Student: The target is a Cupin type-2 domain-containing protein, with this sequence: MTTLENSVIFDKGELITNDYFIGNAYLKMLVPEDTVYNCPIGNVTFEPGARNNWHIHDGGQILLVTGGTGYYQEEGQPAKLLKEGDVVTIPKDVKHWHGATKDSWFVHLAISTNVELGGTTWLEPVSDEHYDKL

The starting binder is a nanobody: QVQLQESGGGLVQPGGSLRLSCAASGFTFSSSHMYWVRQAPEKGLEWVSTISSRGGKKYYKDSVKGRFTVSRDNAKNTLYLQMNSLKPEDAAQYYCATDSPSRFGGVQYRGQGTQVTVSS

A model of the two together, with the target as the first chain:
Amino acid sequence: MTTLENSVIFDKGELITNDYFIGNAYLKMLVPEDTVYNCPIGNVTFEPGARNNWHIHDGGQILLVTGGTGYYQEEGQPAKLLKEGDVVTIPKDVKHWHGATKDSWFVHLAISTNVELGGTTWLEPVSDEHYDKL
Amino acid sequence: QVQLQESGGGLVQPGGSLRLSCAASGFTFSSSHMYWVRQAPEKGLEWVSTISSRGGKKYYKDSVKGRFTVSRDNAKNTLYLQMNSLKPEDAAQYYCATDSPSRFGGVQYRGQGTQVTVSS
Repeated sequence: MTTLENSVIFDKGELITNDYFIGNAYLKMLVPEDTVYNCPIGNVTFEPGARNNWHIHDGGQILLVTGGTGYYQEEGQPAKLLKEGDVVTIPKDVKHWHGATKDSWFVHLAISTNVELGGTTWLEPVSDEHYDKL
Repeated sequence: QVQLQESGGGLVQPGGSLRLSCAASGFTFSSSHMYWVRQAPEKGLEWVSTISSRGGKKYYKDSVKGRFTVSRDNAKNTLYLQMNSLKPEDAAQYYCATDSPSRFGGVQYRGQGTQVTVSS
């Protein structure tokens, strides 16, 4: 790891300790769940090599990349390289994952949409074998 | 308090079948996605299956697809895993799991597990 880069617009927050992430990732809720705005927003920071499991956002999600370099991949599609300024609109019911590249921190906002449809459906880990071929 | 109690494990010969149950309490079961995970000795936790809160969406690890069926009974707060055509590699401690909240990561809850042993 020759460069550690962190586009620090928002607080990194706390280490995520559940089993749905590989490597270290951090979350700071900017707009909490269960408010009148029905639009939870989190700031998510991934260390190099860190990523979430394959998953589905029941109501979709929007990613706004604020720093570093990462991947976004839908099932059956090639991974897309993401960088600062990129916007990803994730449709509901689409199996996907996202996370940092091996050599960079990756930071994005995550905006939950259509929250009445549900949260996140977590699936299998993104294996090292799959990730290392990207 | 979230409580999850797995049962139905046991010893079975290769090719045999088992039906696991998970009794749930302390949360709104009918609003929660539910998961089956397993752990073989000296190995990490392995995701096996996910079922949506309404039961209409079911997902499986590739190696069990076609052999295992996840289901739920929201009136009884019970999750099931029907395991057919069992193989030695399916031997593990099986856990049901849920989380709160699920959007951005949250606390994951698992039961004590039930042991599945597959041997001739």

Tutor: Every structure and binding outcome here comes from prediction rather than measurement.

Student: Numbering each chain sequentially, the first candidate changes the binder's CDR3: G to Y at position 105 and Q to T at position 108. Does that improve complementarity with the target?

Tutor: Yes, predicted binding improves, and this becomes the current lead. G105 only grazes target N18 and W122, whereas Y105 rests against target I16, F21, L27, V44 and W122, a hydrophobic patch suited to an aromatic ring. T108 gives up glutamine's contact with target Y20 but stays against D19 and hydrogen bonds to its backbone. The changes arrive together, so neither gets sole credit.

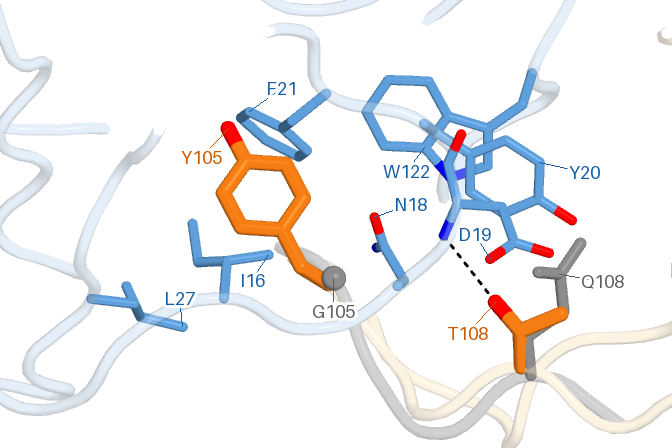
G to Y at position 105 and Q to T at position 108, with old side chains gray, new ones orange and target residues, including I16, D19, F21 and W122, blue. Here and below, any dashes link polar atoms that lie close in one sampled model; the text follows the consensus of the predictions, so the two can differ.

Student: Is binding enhanced by G to N at position 106?

Tutor: No, it is predicted to be diminished. The backbone of this CDR3 glycine hydrogen bonds to target N18. Asparagine merely lies against N18, and neighbouring binder Y105 loses target F21, V44 and W122. Glycine may allow a loop shape that seats the tyrosine.

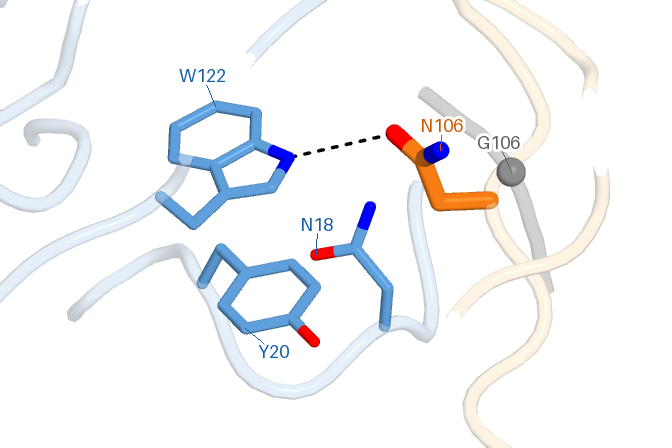
G to N at position 106, beside target N18, Y20 and W122.

Student: Is Y to I at position 59, in CDR2, expected to raise or reduce affinity?

Tutor: It is expected to reduce it greatly. Y59 lies against target I56 and L123, and with isoleucine the binder has no reliable placement. Hydrophobic character alone seems insufficient here; the ring's reach and flat face may matter.

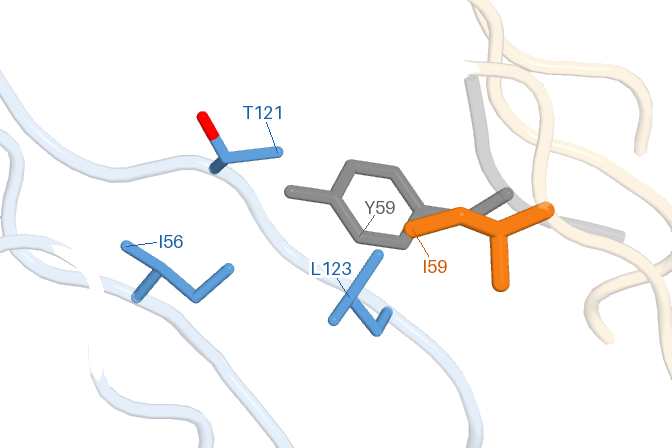
Y to I at position 59, near target I56, T121 and L123.

Student: Does pairing H to Y at position 33 with G to L at position 106 improve the fit?

Tutor: No, predicted binding worsens sharply. In the current lead, H33 of CDR1 hydrogen bonds to target D58 and T121, and the G106 backbone to target N18. This candidate yields no trustworthy complex, so its contacts cannot tell us how the blame divides.

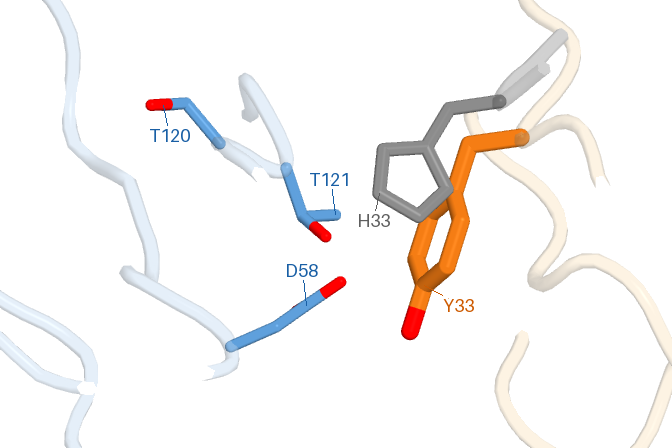
H to Y at position 33, with target D58, T120 and T121.

Student: Does G to Y at position 106 enhance binding?

Tutor: No, modelled binding is diminished. Y106 keeps the backbone bond to target N18, touches N18, T120 and W122, and hydrogen bonds to T120. Yet binder Y105 loses target I16, F21 and V44. As with asparagine, a side chain here appears to unseat its neighbour, outweighing its own new contacts.

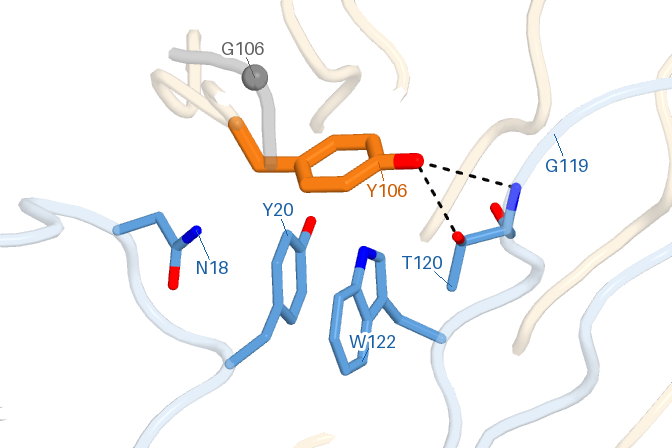
G to Y at position 106, among target N18, T120 and W122.

Student: Should we expect T to V at position 108 to enhance or reduce affinity?

Tutor: The expectation is a reduction. Valine resembles threonine in shape but lacks its hydroxyl. It shifts onto target N18 and Y20, losing the hydrogen bond to the D19 backbone, while binder D99 loses its bond to target Y20. That suggests the hydroxyl is useful in this polar corner.

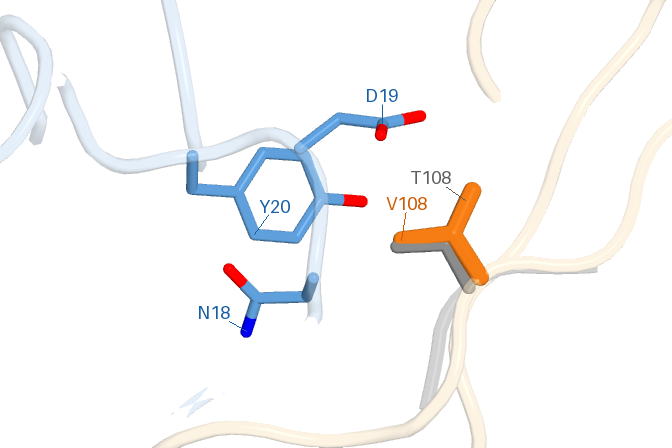
T to V at position 108, beside target N18, D19 and Y20.

Student: Does F to L at position 104, in CDR3, improve complementarity?

Tutor: No, predicted binding is about unchanged, so the current lead keeps phenylalanine. F104 covers target L27, M29, P40, G42 and A110. The smaller leucine retains L27 and M29, and its backbone hydrogen bonds to target E33 and T120, perhaps offsetting the lost packing.

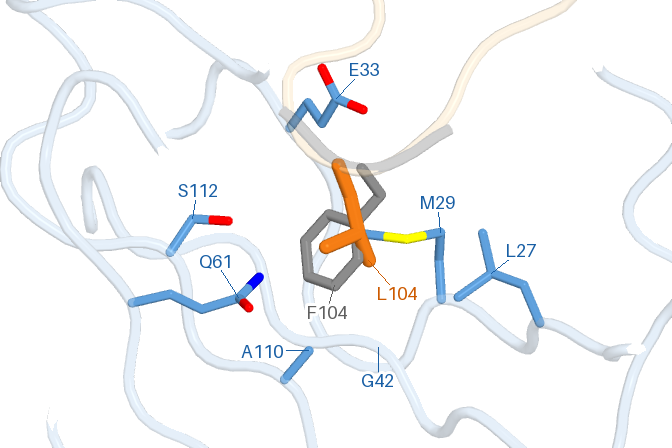
F to L at position 104, with target L27, M29, E33, G42 and A110.

Student: Is binding enhanced by H to Y at position 33 alone?

Tutor: No, it is greatly diminished in the prediction, and again no dependable binding geometry emerges. This change is therefore damaging even without leucine at 106. The longer tyrosine probably cannot fit where histidine hydrogen bonds to target D58 and T121.

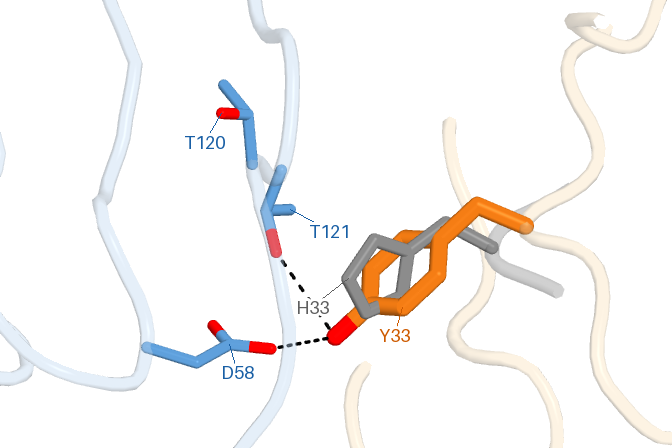
H to Y at position 33, near target D58, T120 and T121.

Student: Would S to D at position 102 with F to Q at position 104 be affinity-enhancing or affinity-reducing?

Tutor: It is expected to be reducing. In CDR3, S102 hydrogen bonds to target E33, and F104 occupies the nonpolar patch around target L27 and M29. The new arrangement is too uncertain to read. Aspartate could repel E33, and polar glutamine could suit the patch poorly, but their effects are not separated.

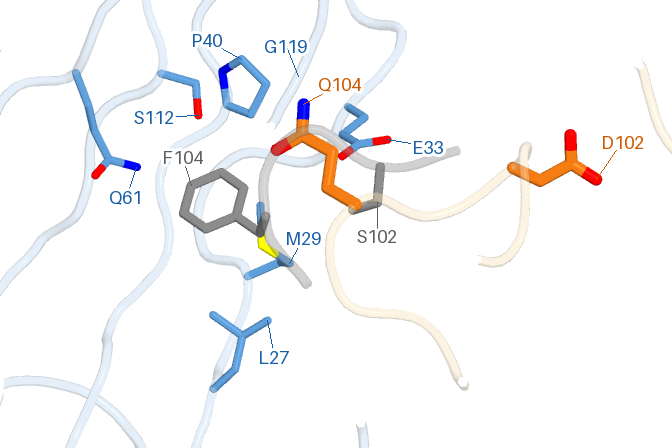
S to D at position 102 and F to Q at position 104, with target L27, M29, E33 and P40.

Student: Does D to R at position 99 make the interface more complementary?

Tutor: No, computed binding becomes much worse. D99, in CDR3, touches target Y20 and hydrogen bonds to it. With arginine, the binder cannot be placed with confidence. The side chain is both much longer and opposite in charge, and either could be responsible.

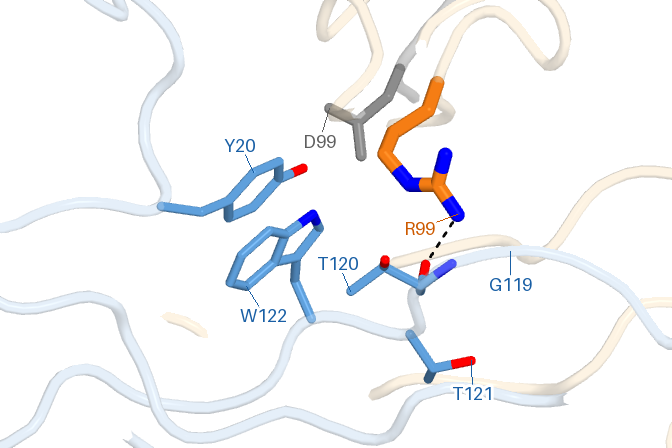
D to R at position 99, near target Y20, T120 and W122.

Student: Is binding enhanced by S to R at position 52, in CDR2?

Tutor: Yes, predicted binding is enhanced, and R52 joins the current lead. Serine makes no lasting target contact. Arginine reaches target D58 and D93 to form salt bridges, and also lies against T121 and hydrogen bonds to it. Some contacts go, including binder K57's bridge to target D93, but a long, positive side chain at 52 seems to serve this acidic patch better.

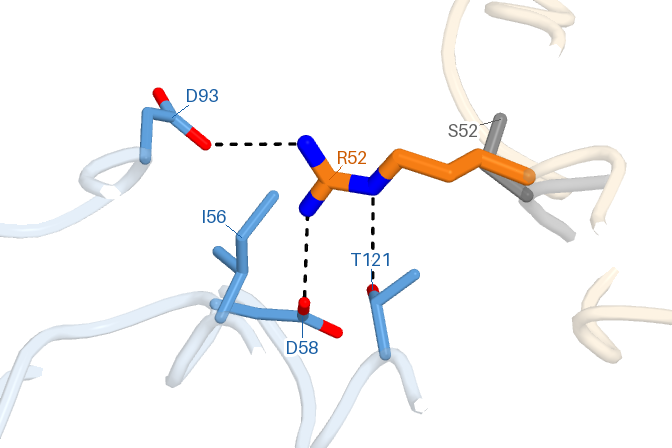
S to R at position 52, with target I56, D58, D93 and T121.

Student: Which way should affinity move with Y to F at position 35 and Y to V at position 105?

Tutor: It is expected to stay about level, so neither change is kept. Y35, in CDR1, touches target W122 and hydrogen bonds to its backbone; phenylalanine, without the hydroxyl, only brushes target Y20. V105 keeps target I16 and adds N18, but loses F21, V44 and W122. New hydrogen bonds elsewhere, from binder S102 to target T120 and binder T108 to target Y20, may compensate.

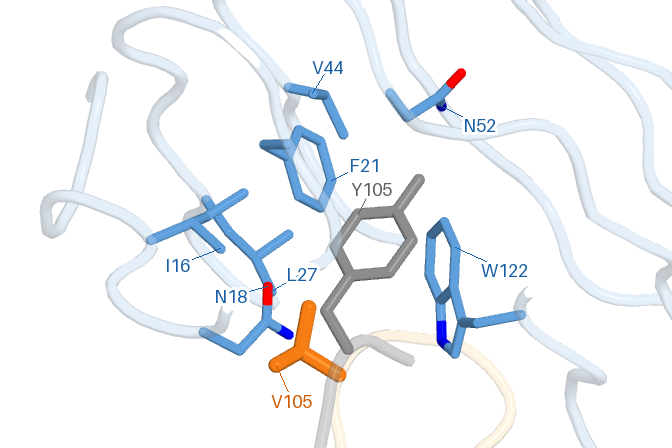
Y to V at position 105, among target I16, N18, F21, V44 and W122.

Student: Do Y to L at position 35 and R to K at position 52 improve the fit?

Tutor: No, predicted binding worsens. L35 touches target Y20 instead of holding W122. K52 preserves the salt bridges to target D58 and D93 but lacks arginine's hydrogen bond to T121. Either loss could matter; keeping the charge does not rescue this pair.

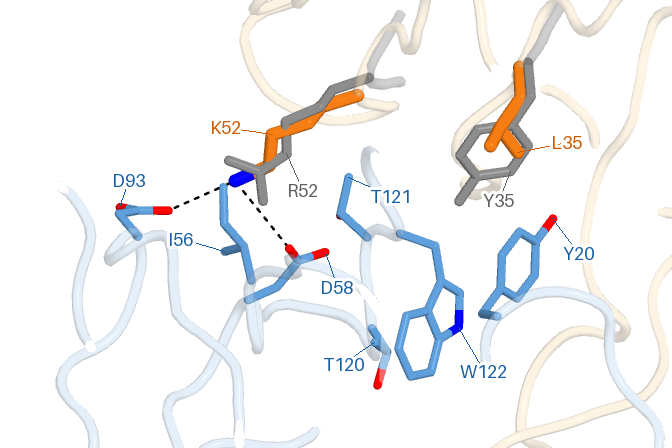
Y to L at position 35 and R to K at position 52, with target Y20, D58, D93, T121 and W122.

Student: Does D to E at position 99 enhance binding?

Tutor: Yes, modelled binding is enhanced, and E99 is carried forward. With R52 in place, D99 only skims target Y20 and W122. Glutamate settles against Y20 and hydrogen bonds to W122, while the backbone of binder R103 gains a bond to target S112. Given the arginine result at 99, extra reach appears useful when it is modest and the acidic group stays.

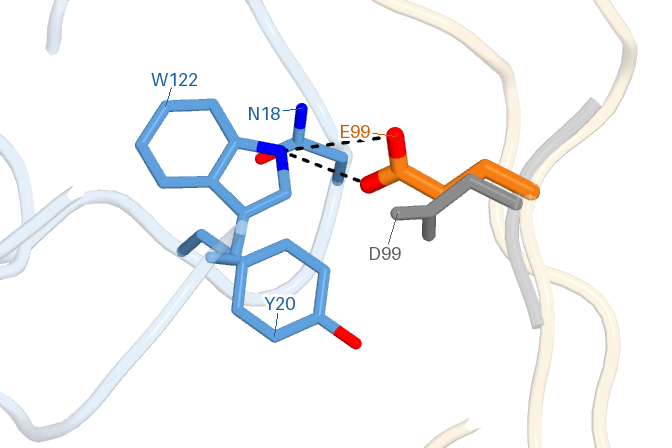
D to E at position 99, beside target N18, Y20 and W122.

Student: Is F to M at position 104 with G to P at position 106 expected to strengthen or weaken affinity?

Tutor: It is expected to weaken it severely. Methionine keeps much of phenylalanine's packing, including target L27, M29 and A110, though its backbone bonds to target E33 instead of T120. Proline, like glycine, hardly meets target N18. These contacts do not explain so large a drop.

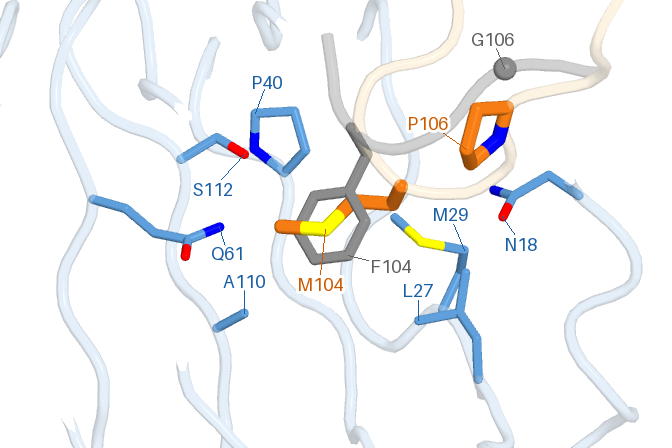
F to M at position 104 and G to P at position 106, with target N18, L27, M29 and A110.

Student: Does G to P at position 106 by itself improve complementarity?

Tutor: No, predicted binding again worsens sharply, so proline does harm without the methionine. Its contact with target N18 stays marginal, but binder R103 and F104 lose their backbone bonds to target S112 and T120, respectively. Proline restricts the backbone, and the result fits the idea that this loop needs glycine's freedom, as do the other replacements here.

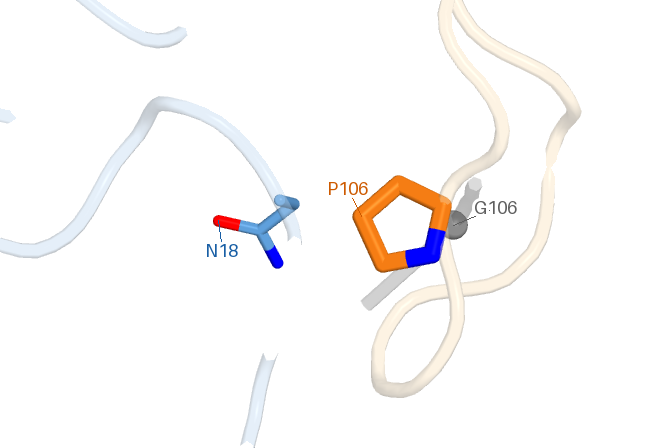
G to P at position 106, next to target N18.

Student: Is binding enhanced by R to K at position 103, in CDR3?

Tutor: No, it is predicted to be essentially unaltered, and arginine stays. Lysine keeps the backbone bonds to target E33 and S112 and still touches V115. It trades the bond to V115's backbone and contact with G118 for a salt bridge to target D34 and a hydrogen bond to N38, apparently an even exchange.

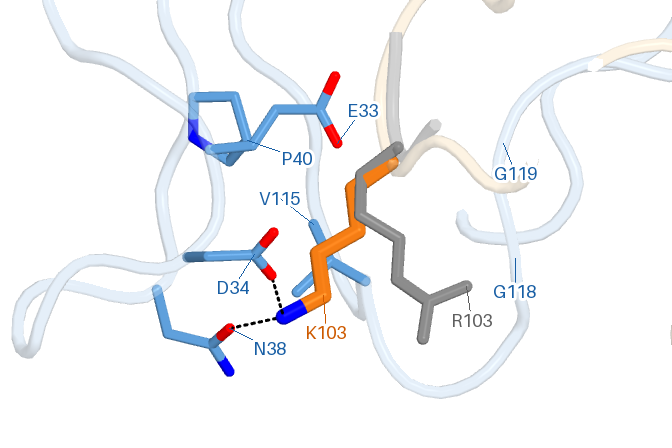
R to K at position 103, among target E33, D34, N38, V115 and G118.

Student: Is T to K at position 108 expected to enhance or reduce affinity?

Tutor: It is expected to reduce it greatly. Lysine touches target D19, as threonine does, and adds a salt bridge to it. However, binder R103 and F104 lose their backbone bonds to target S112 and T120. The long side chain may disturb the loop at a cost that an attractive charge pair cannot repay.

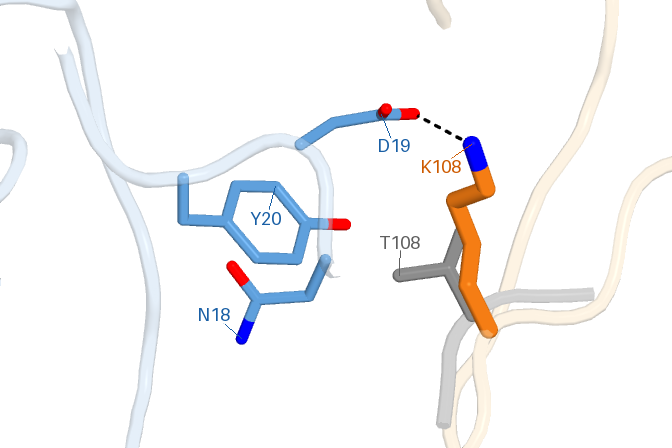
T to K at position 108, beside target N18, D19 and Y20.

Student: Which design is best overall?

Tutor: The one combining S to R at position 52, D to E at position 99, G to Y at position 105 and Q to T at position 108. Its predicted binding is far better than the starting design's, with moderate confidence in the interface.

Its sequence is: QVQLQESGGGLVQPGGSLRLSCAASGFTFSSSHMYWVRQAPEKGLEWVSTIRSRGGKKYYKDSVKGRFTVSRDNAKNTLYLQMNSLKPEDAAQYYCATESPSRFYGVTYRGQGTQVTVSS

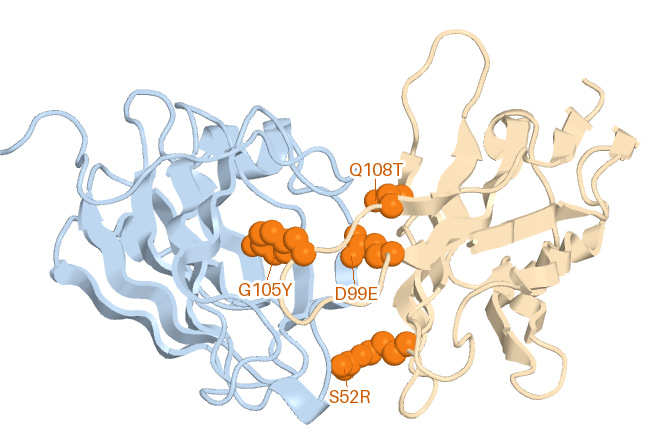
The whole final complex, with the target pale blue, the binder pale orange and side chains that differ from the start as orange spheres.

Student: What does this target want from a binder?

Tutor: Against target D58, D93 and T121, the predictions favor arginine at binder position 52, offering charge and hydrogen bonding, alongside histidine at 33. Binder Y35 and T50 hold the backbone of target W122, while binder W47 and Y59 cover target L123.

In CDR3, they favor glutamate at 99 to reach target Y20 and W122, a hydrophobic side chain at 104 against target L27 and M29, tyrosine at 105 against target I16, F21 and W122, and small, polar threonine at 108 beside target D19. There is some latitude: lysine at 103, leucine at 104, or valine at 105 paired with phenylalanine at 35 each fare about as well.

They disfavor tyrosine at 33, isoleucine at 59, arginine at 99, valine or lysine at 108, and every replacement tried for glycine at 106. A new contact seems worth having only when it outweighs what it costs the rest of the interface.